Side-chain swaps in an antibody against PA4608

The antibody Fv studied here covers a patch of strands and adjoining loops, with acidic, basic and hydrophobic side chains, on PA4608, a cyclic diguanosine monophosphate-binding protein from Pseudomonas aeruginosa. All structures and binding changes are computed, not measured in a laboratory.

Target: MSDQHDERRRFHRIAFDADSEILQGERRWEVLLHDVSLHGILVGQPQDWNGDPQRPFEARLYLGLDVLIRMEISLAWARDGLLGFECQHIDLDSISHLRRLVELNLGDEELLERELALLVSAHDD

Starting design: VH: QVQLVQSGAEVKKPGASVKVSCKASGYTFTDYTQNWMRQAPGQGLEWMGWIDAEDGETTYADKFQGRVTFTLDTSISTAYMELSRLRSDDTAVYYCARQAREGQSGIIAYWGQGTLVTVSS VL: DVVMTQSPLSLPVTLGQPASISCRSSQSLLESEESPALHWYLQKPGQSPQLLIYLAYRRVSGVPDRFSGSGSGTDFTLKISRVEAEDVGVYYCMQGLGGLATFGQGTKLEIK

Modelled complex:
Amino acid sequence: MSDQHDERRRFHRIAFDADSEILQGERRWEVLLHDVSLHGILVGQPQDWNGDPQRPFEARLYLGLDVLIRMEISLAWARDGLLGFECQHIDLDSISHLRRLVELNLGDEELLERELALLVSAHDD
Amino acid sequence: QVQLVQSGAEVKKPGASVKVSCKASGYTFTDYTQNWMRQAPGQGLEWMGWIDAEDGETTYADKFQGRVTFTLDTSISTAYMELSRLRSDDTAVYYCARQAREGQSGIIAYWGQGTLVTVSS
Amino acid sequence: DVVMTQSPLSLPVTLGQPASISCRSSQSLLESEESPALHWYLQKPGQSPQLLIYLAYRRVSGVPDRFSGSGSGTDFTLKISRVEAEDVGVYYCMQGLGGLATFGQGTKLEIK
Repeated sequence: MSDQHDERRRFHRIAFDADSEILQGERRWEVLLHDVSLHGILVGQPQDWNGDPQRPFEARLYLGLDVLIRMEISLAWARDGLLGFECQHIDLDSISHLRRLVELNLGDEELLERELALLVSAHDD
Repeated sequence: QVQLVQSGAEVKKPGASVKVSCKASGYTFTDYTQNWMRQAPGQGLEWMGWIDAEDGETTYADKFQGRVTFTLDTSISTAYMELSRLRSDDTAVYYCARQAREGQSGIIAYWGQGTLVTVSS
Repeated sequence: DVVMTQSPLSLPVTLGQPASISCRSSQSLLESEESPALHWYLQKPGQSPQLLIYLAYRRVSGVPDRFSGSGSGTDFTLKISRVEAEDVGVYYCMQGLGGLATFGQGTKLEIK
């Protein structure tokens, strides 16, 4: 079944290999990244998952040794072995890295411009 | 791909100075910090310090403070290490290495091939 | 100054058996809400050092999953689940806290 047309129609879904982890306090889980955008991330549920869904998490995406994307996230849903997180905050360096990642993976200027417009409106206030 | 190519081996007398070059390619030289290490024959690695290619800021390990100077030529993407008043126990392989850009933790990631400096009377 | 102490300094291992190398820091390498500033290197005979593990437990791309790092604070361990002939060399831990760096003494791994 196609899932790229659900609640993510407004954001192009990006699939790529990135060494990824979710953190909560001193707890840390390695996760398989399925999708990332400025609105959130989708990951595979790790085997030992026991994160507290009522407290914030941090996502860290390692793109080689030179790029780290950090996002403050909250758990939005969990089902079918997947965890969907919503982005609550992302710093400017991470936004720049994510913007470049989206540009390299999309290759479509129209989609890139739409993603950037959503980013600007999220950070104006 | 990141490459660091160092100058060739040197033989020096005690009291002299040596200047080792480290030419970088495959990345934006001015975005990163270069570290210098050495390894005496049969011994472990010893950190000498770093230079930030963005602004030229340096840090020298206490042991080398006053004898080592790091410099840059950004027009040719090259870092230099000069060690003065050489002694026989400065005989070592000298390495340059590029630090990873992200992380506050000093990740020394990509290493040059090493330059043997022999100090003998 | 941060002191890094590795043990053992010499590690003869039977091919196919596990190996474990300890690294202890005189100060905590864990900054608030950050990963520990502890990195592992392998220097194979005749070669430059190569980074294996960074931030205590993250493998560099291309490093086999038989290598793993663990620990926090002041005590860290590098494990090789099944030693292979290509794993021979000297292993170094290194701390990178506060814009400074300190290597451990090195652990020479050999096949016996």

The prefixes H: and L: mark the antibody's heavy and light chains, each numbered sequentially. Residues without a prefix, such as leucine L65, belong to the target. Each design is built on and compared with the template, the best design so far.

At the start, H:G103 in CDR-H3 has no stable contact, and L:Y57 in CDR-L2 rests against R28. Is predicted binding up, down or flat after H:G103Y + L:Y57H? Flat, so the template stays. H:Y103 meets Y62, L65 and L68 and hydrogen-bonds to the G64 backbone, while L:H57 bonds to E30. The pose shifts, and contacts lost at L65 and D66 may offset these gains.

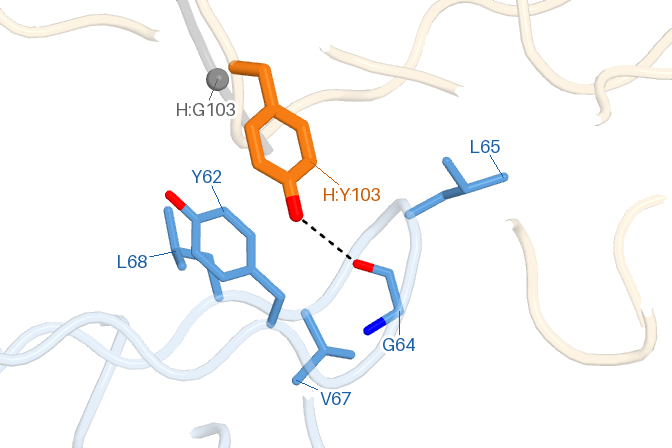
H:G103Y, with the old residue gray, the new one orange, and target residues Y62, G64, L65, V67 and L68 blue. Throughout, dashed lines are the polar contacts of just the one model drawn; the text counts only contacts that most of the models share.

H:Y32 in CDR-H1 touches D66, and L:E34 in CDR-L1 forms a salt bridge with R70. True or false: H:Y32F + L:E34G strengthens binding? True, predicted binding improves slightly, and this becomes the template. H:F32 still touches D66, L:G34 grazes R28, and L:V60 gains contact with L65. That salt bridge seems dispensable, though neither swap can be credited alone.

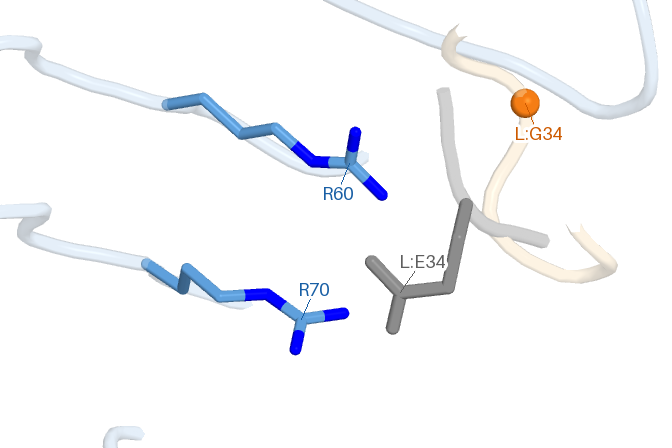
L:E34G beside R60 and R70.

L:S35 in CDR-L1 hydrogen-bonds to R60. Is the L:S35N variant a weaker or stronger partner? Weaker, the prediction says, so serine stays. The longer asparagine bonds to R28 instead, and L:R58 loses its salt bridge with D19, suggesting a disturbed polar network.

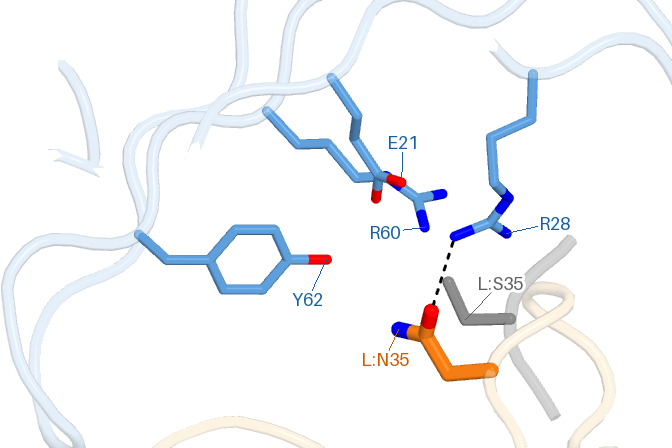
L:S35N among E21, R28, R60 and Y62.

Neither H:G103 nor L:E31 in CDR-L1 holds a steady contact. What does H:G103Y + L:E31D do to complex formation? It is predicted to be favoured, and both swaps join the template. In a shifted pose, H:Y103 lies against Y62, L65 and L68 and bonds to the G64 backbone, while L:D31 finds no partner. A ring covering hydrophobic side chains is the likely benefit, although the same tyrosine brought no net gain alongside L:Y57H.

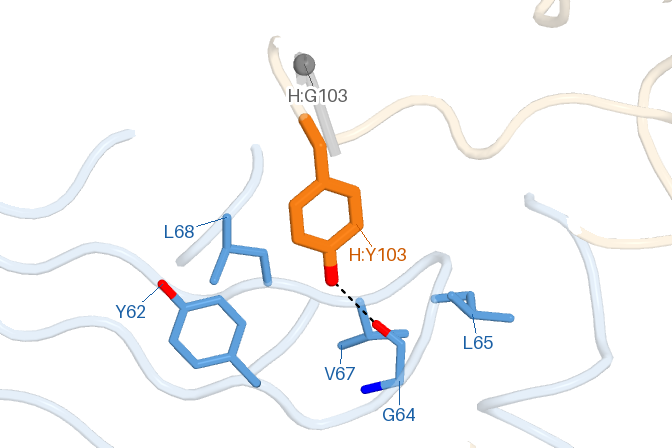
H:G103Y near Y62, G64, L65 and L68, with the old binder laid onto the new pose.

H:R98 in CDR-H3 pairs with D66, while L:R58 in CDR-L2 bridges to D19, E21 and E30 and touches Y62. Up, down or flat after H:R98V + L:R58Y? Predicted binding is far down, and the template stands. The pose is different, with H:V98 disengaged and L:Y58 against target H89. Removing the positive partners of those acids probably explains the fall.

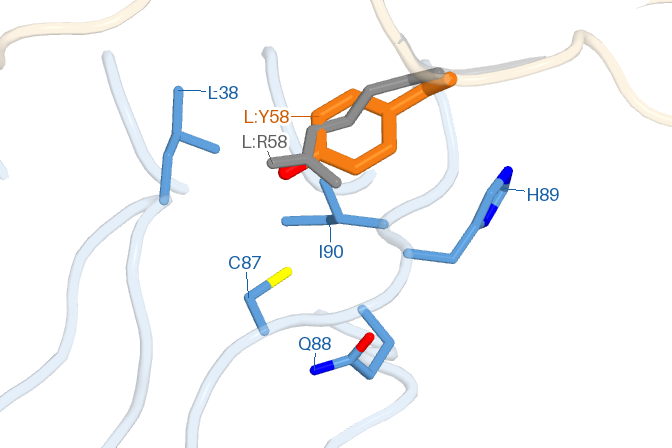
L:R58Y near target Q88, H89 and I90, with the old binder laid onto the new pose.

H:Q104 in CDR-H3 makes no lasting contact. True or false: H:Q104R strengthens binding? False; computed binding is essentially unchanged, and the swap is set aside. Arginine finds no steady partner either.

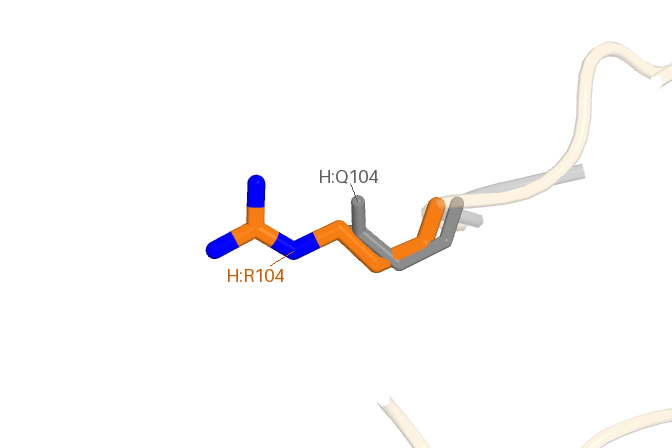
H:Q104R, with no target residue close enough to draw.

H:E102 in CDR-H3 touches D66 and L68 and has a backbone hydrogen bond to R70. L:E33 in CDR-L1 has one to R60, plus a salt bridge with R70. Is H:E102F + L:E33N a weaker or stronger partner? Weaker, as modelled, so neither is kept. H:F102 meets target D66, D93 and H97, and L:N33 stays on R60. Both positions let go of R70, a plausible cause.

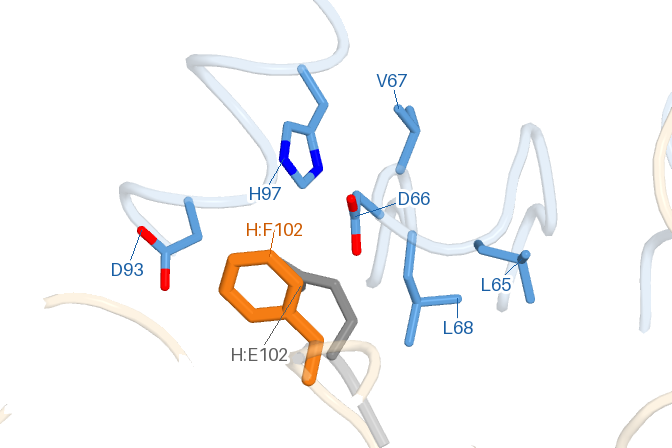
H:E102F with target D66, L68, D93 and H97.

H:E102 contacts D66, L68 and R70, whereas L:Y57 now only brushes D19. What does H:E102P + L:Y57S do to complex formation? It is predicted to be unaffected, and the template stays. Proline keeps the packing on D66 and L68, serine sits free, and CDR-H1 reaches D124 and D125. Neither original side chain appears essential.

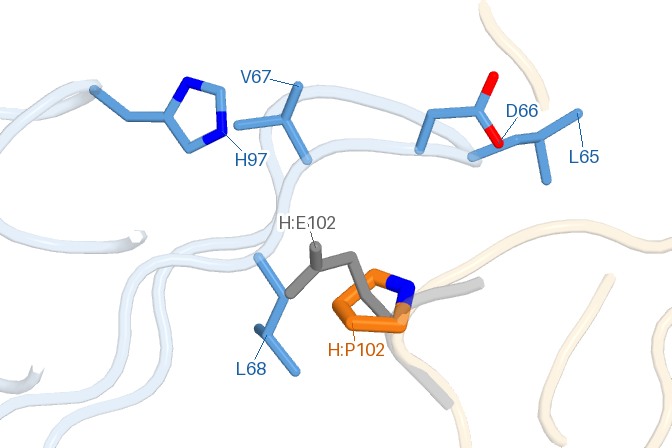
H:E102P beside D66, V67 and L68.

H:Y103 engages Y62, G64, L65 and L68, and L:V60 in CDR-L2 touches L65. Up, down or flat after H:Y103S + L:V60F? Down, by prediction, so both are dropped. L:F60 still reaches L65, but H:S103 holds nothing and the pose shifts. Serine is probably too small to cover the hydrophobic patch.

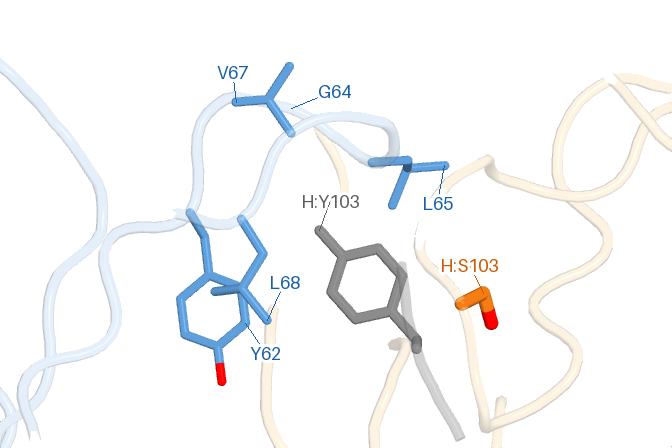
H:Y103S facing Y62, G64, L65 and L68.

Between them, H:E102 and H:Y103 contact Y62, G64, L65, D66, L68 and R70. True or false: H:E102F + H:Y103S strengthens binding? False; predicted binding is about the same, leaving the template in place. Serine again loses touch, but the pose shifts and H:F102 covers Y62 and L65 through L68. A neighbouring ring can apparently stand in for the tyrosine.

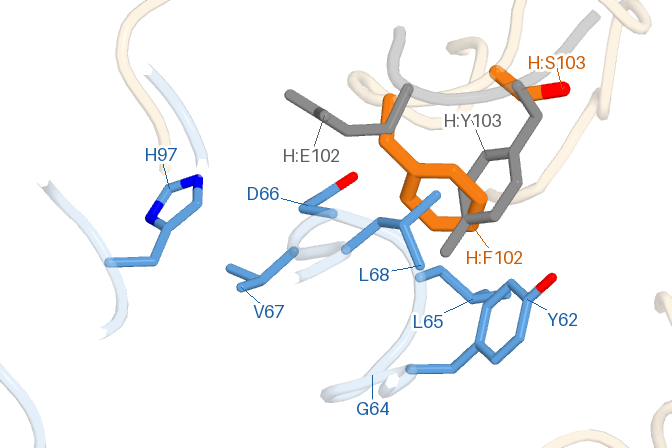
H:E102F + H:Y103S with Y62, L65, D66, V67 and L68.

H:R101 in CDR-H3 currently has no firm contact, while H:E102 meets D66, L68 and R70. Is H:R101V + H:E102Y a weaker or stronger partner? It is expected to be weaker and is not kept. In a shifted pose, H:V101 lies along L65 through L68, and H:Y102 reaches R60 and Y62. H:Y103 loses Y62, G64 and L65, so the newcomers may displace better contacts than they supply.

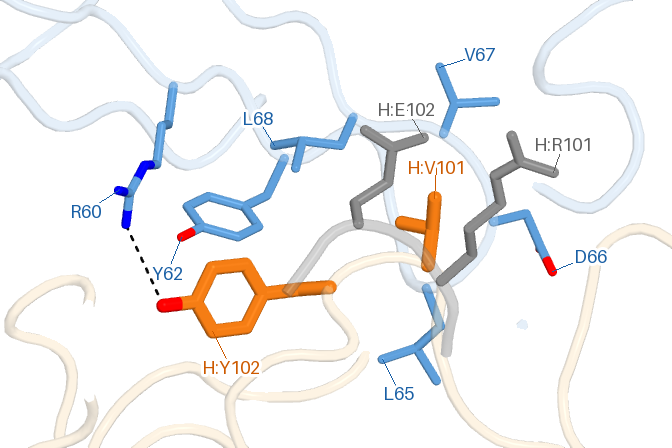
H:R101V + H:E102Y near R60, Y62, L65 and L68, with the old binder laid onto the new pose.

H:T28 in CDR-H1 has no regular partner, and H:Y110 in CDR-H3 skims L65 and D66. What does H:T28S + H:Y110W do to complex formation? Essentially no change is predicted, and the template stays. H:S28 hydrogen-bonds to S121 and D124 near the target's C-terminus, and H:W110 settles against L65 and D66. The contacts do not explain why these additions bring no gain.

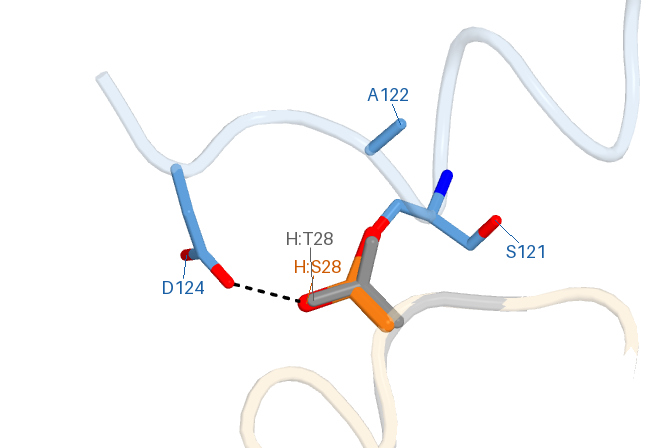
H:T28S near S121, A122 and D124, with the old binder laid onto the new pose.

H:Q104 remains unengaged, and L:Y57 hardly reaches D19. Up, down or flat after H:Q104R + L:Y57H? Predicted binding is slightly up, making this the template. H:R104 has no steady contact, while L:H57 hydrogen-bonds to E30. Since H:Q104R alone was flat, the histidine probably supplies the gain, at least in this background.

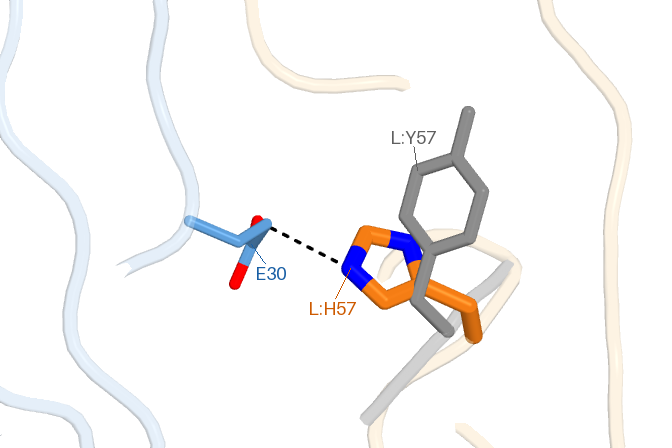
L:Y57H beside E30.

L:E33 holds R60 through a backbone bond and R70 through a salt bridge, and framework residue L:Y54 leans on L65. True or false: L:E33P + L:Y54N strengthens binding? False; modelled binding gets far weaker, and both are discarded. The pose shifts, proline keeps the R60 bond but cannot pair with R70, and asparagine scarcely reaches L65. Lost charge pairing and lost hydrophobic cover may both contribute.

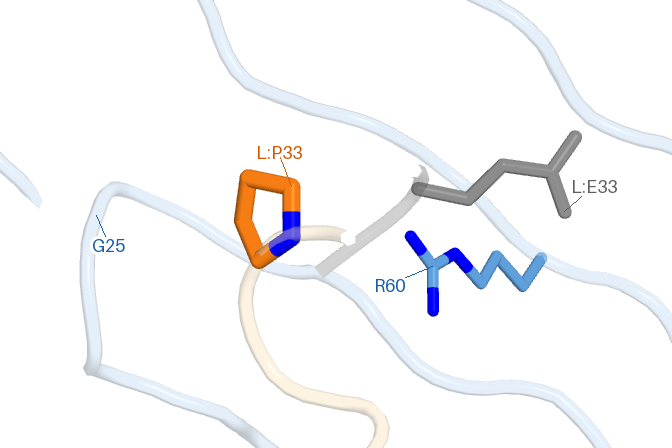
L:E33P near G25 and R60, with the old binder laid onto the new pose.

H:A109 in CDR-H3 just grazes L65. Is H:A109V a weaker or stronger partner? Neither, by prediction, so alanine stays. Valine does pack against L65, but that leucine is already well surrounded, and more cover may add little.

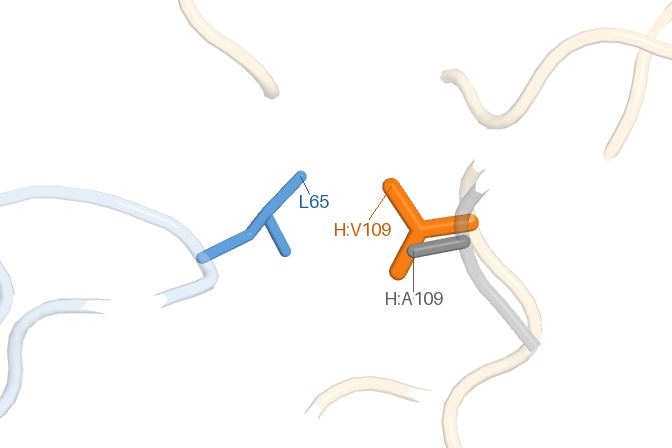
H:A109V next to L65.

L:G34 has a backbone hydrogen bond to R28, and L:A101 in CDR-L3 has no stable contact. What does L:G34D + L:A101Y do to complex formation? The prediction is that it is probably disfavoured, so the template holds. L:D34 keeps the backbone bond, and L:Y101 stays unengaged. L:H57 loses its bond to E30, but the swapped positions themselves offer no clear explanation.

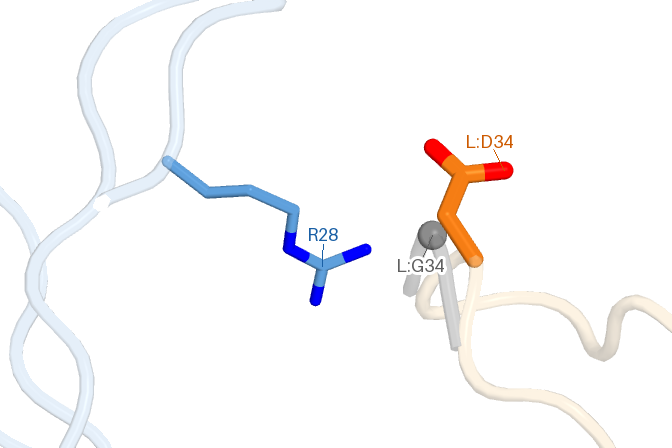
L:G34D next to R28.

H:E102 now contacts target D66, L68, R70 and H97, with its negative charge close to D93. Up, down or flat after H:E102G? Computed binding is slightly up, and glycine enters the template. It keeps the backbone bond to R70, H:R101 gains one to D66, and H:Y103 moves its hydrogen bond from G64 to the L65 backbone. Relief of repulsion may help, but other uncharged residues here gave no gain in paired swaps, so small size or flexibility may matter too.

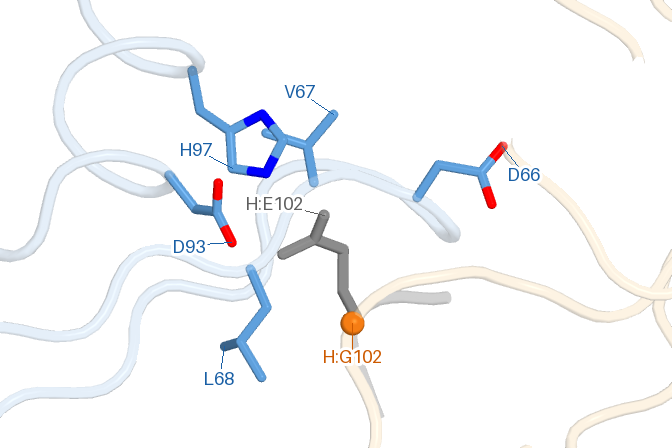
H:E102G with target D66, L68, D93 and H97.

H:R98 pairs with D66, while L:E33 pairs with R70 and has backbone bonds to R28 and R60. True or false: H:R98Y + L:E33W strengthens binding? False; it is predicted to be far weaker, and neither is kept. H:Y98 hydrogen-bonds to D66, and L:W33 lies against L68 and R70. The salt bridges vanish along with CDR-H3 backbone bonds to D66 and R70, suggesting that rings substitute poorly for these charges.

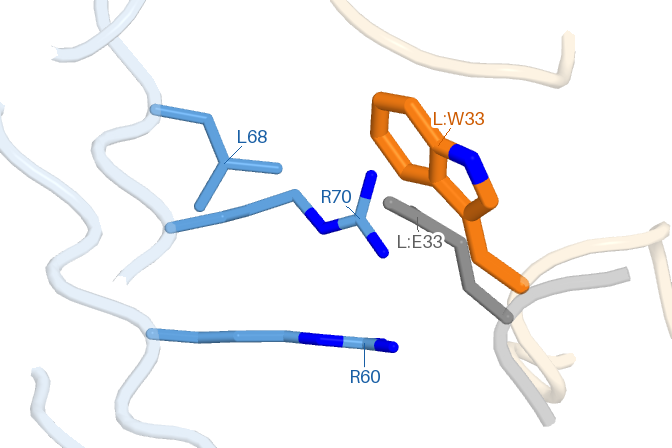
L:E33W among R60, L68 and R70.

H:Y103 covers Y62, L65 and L68, and L:R58 touches Y62 while bridging to D19, E21 and E30. Is H:Y103Q + L:R58N a weaker or stronger partner? Far weaker, as predicted, so the template is retained. No reliable pose emerges from which to read new contacts. Removing the ring and the charge together presumably costs too much.

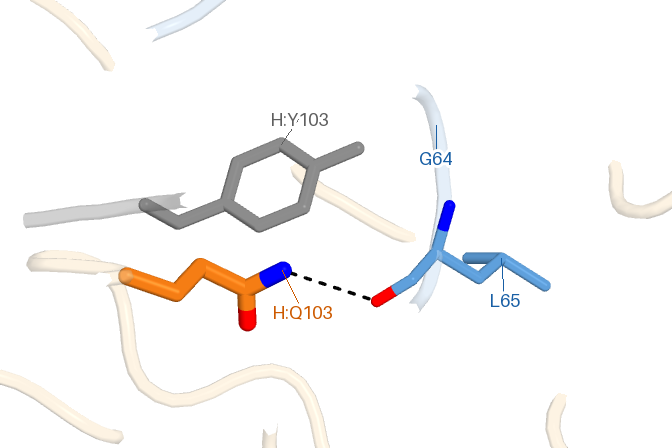
H:Y103Q near G64 and L65, with the old binder laid onto the new pose.

The best design overall carries H:Y32F + H:E102G + H:G103Y + H:Q104R + L:E31D + L:E34G + L:Y57H. It is predicted to bind far better than the start, with a confidently modelled interface.

Final design: VH: QVQLVQSGAEVKKPGASVKVSCKASGYTFTDFTQNWMRQAPGQGLEWMGWIDAEDGETTYADKFQGRVTFTLDTSISTAYMELSRLRSDDTAVYYCARQARGYRSGIIAYWGQGTLVTVSS VL: DVVMTQSPLSLPVTLGQPASISCRSSQSLLDSEGSPALHWYLQKPGQSPQLLIYLAHRRVSGVPDRFSGSGSGTDFTLKISRVEAEDVGVYYCMQGLGGLATFGQGTKLEIK

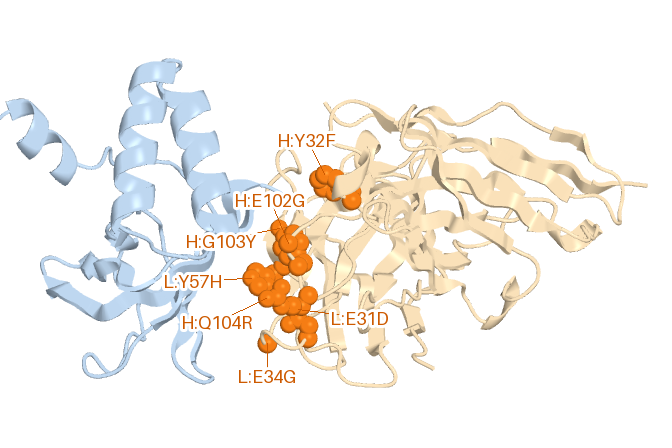
The whole final complex, with the target pale blue, the binder pale orange, and side chains that differ from the start as orange spheres.

Against this target, the predictions favour hydrophobic cover flanked by complementary charges. An aromatic ring at H:103 lies over Y62, L65 and L68, while H:A100, H:A109, H:Y110, L:L51 and L:Y54 surround L65. The favoured charges are arginine at H:98 for D66, arginine at L:58 for D19, E21 and E30, and glutamate at L:33 for R70. Every large predicted loss removes at least one of these charges, though always in a paired swap.

Finer preferences are glycine at H:102, serine over asparagine at L:35, and probably histidine at L:57 facing E30. The predictions argue against trading the key charges for rings or leaving the hydrophobic patch without an aromatic partner in CDR-H3, and they show no reward for extra bulk at H:109 or H:110 or for reaching the target's C-terminal tail.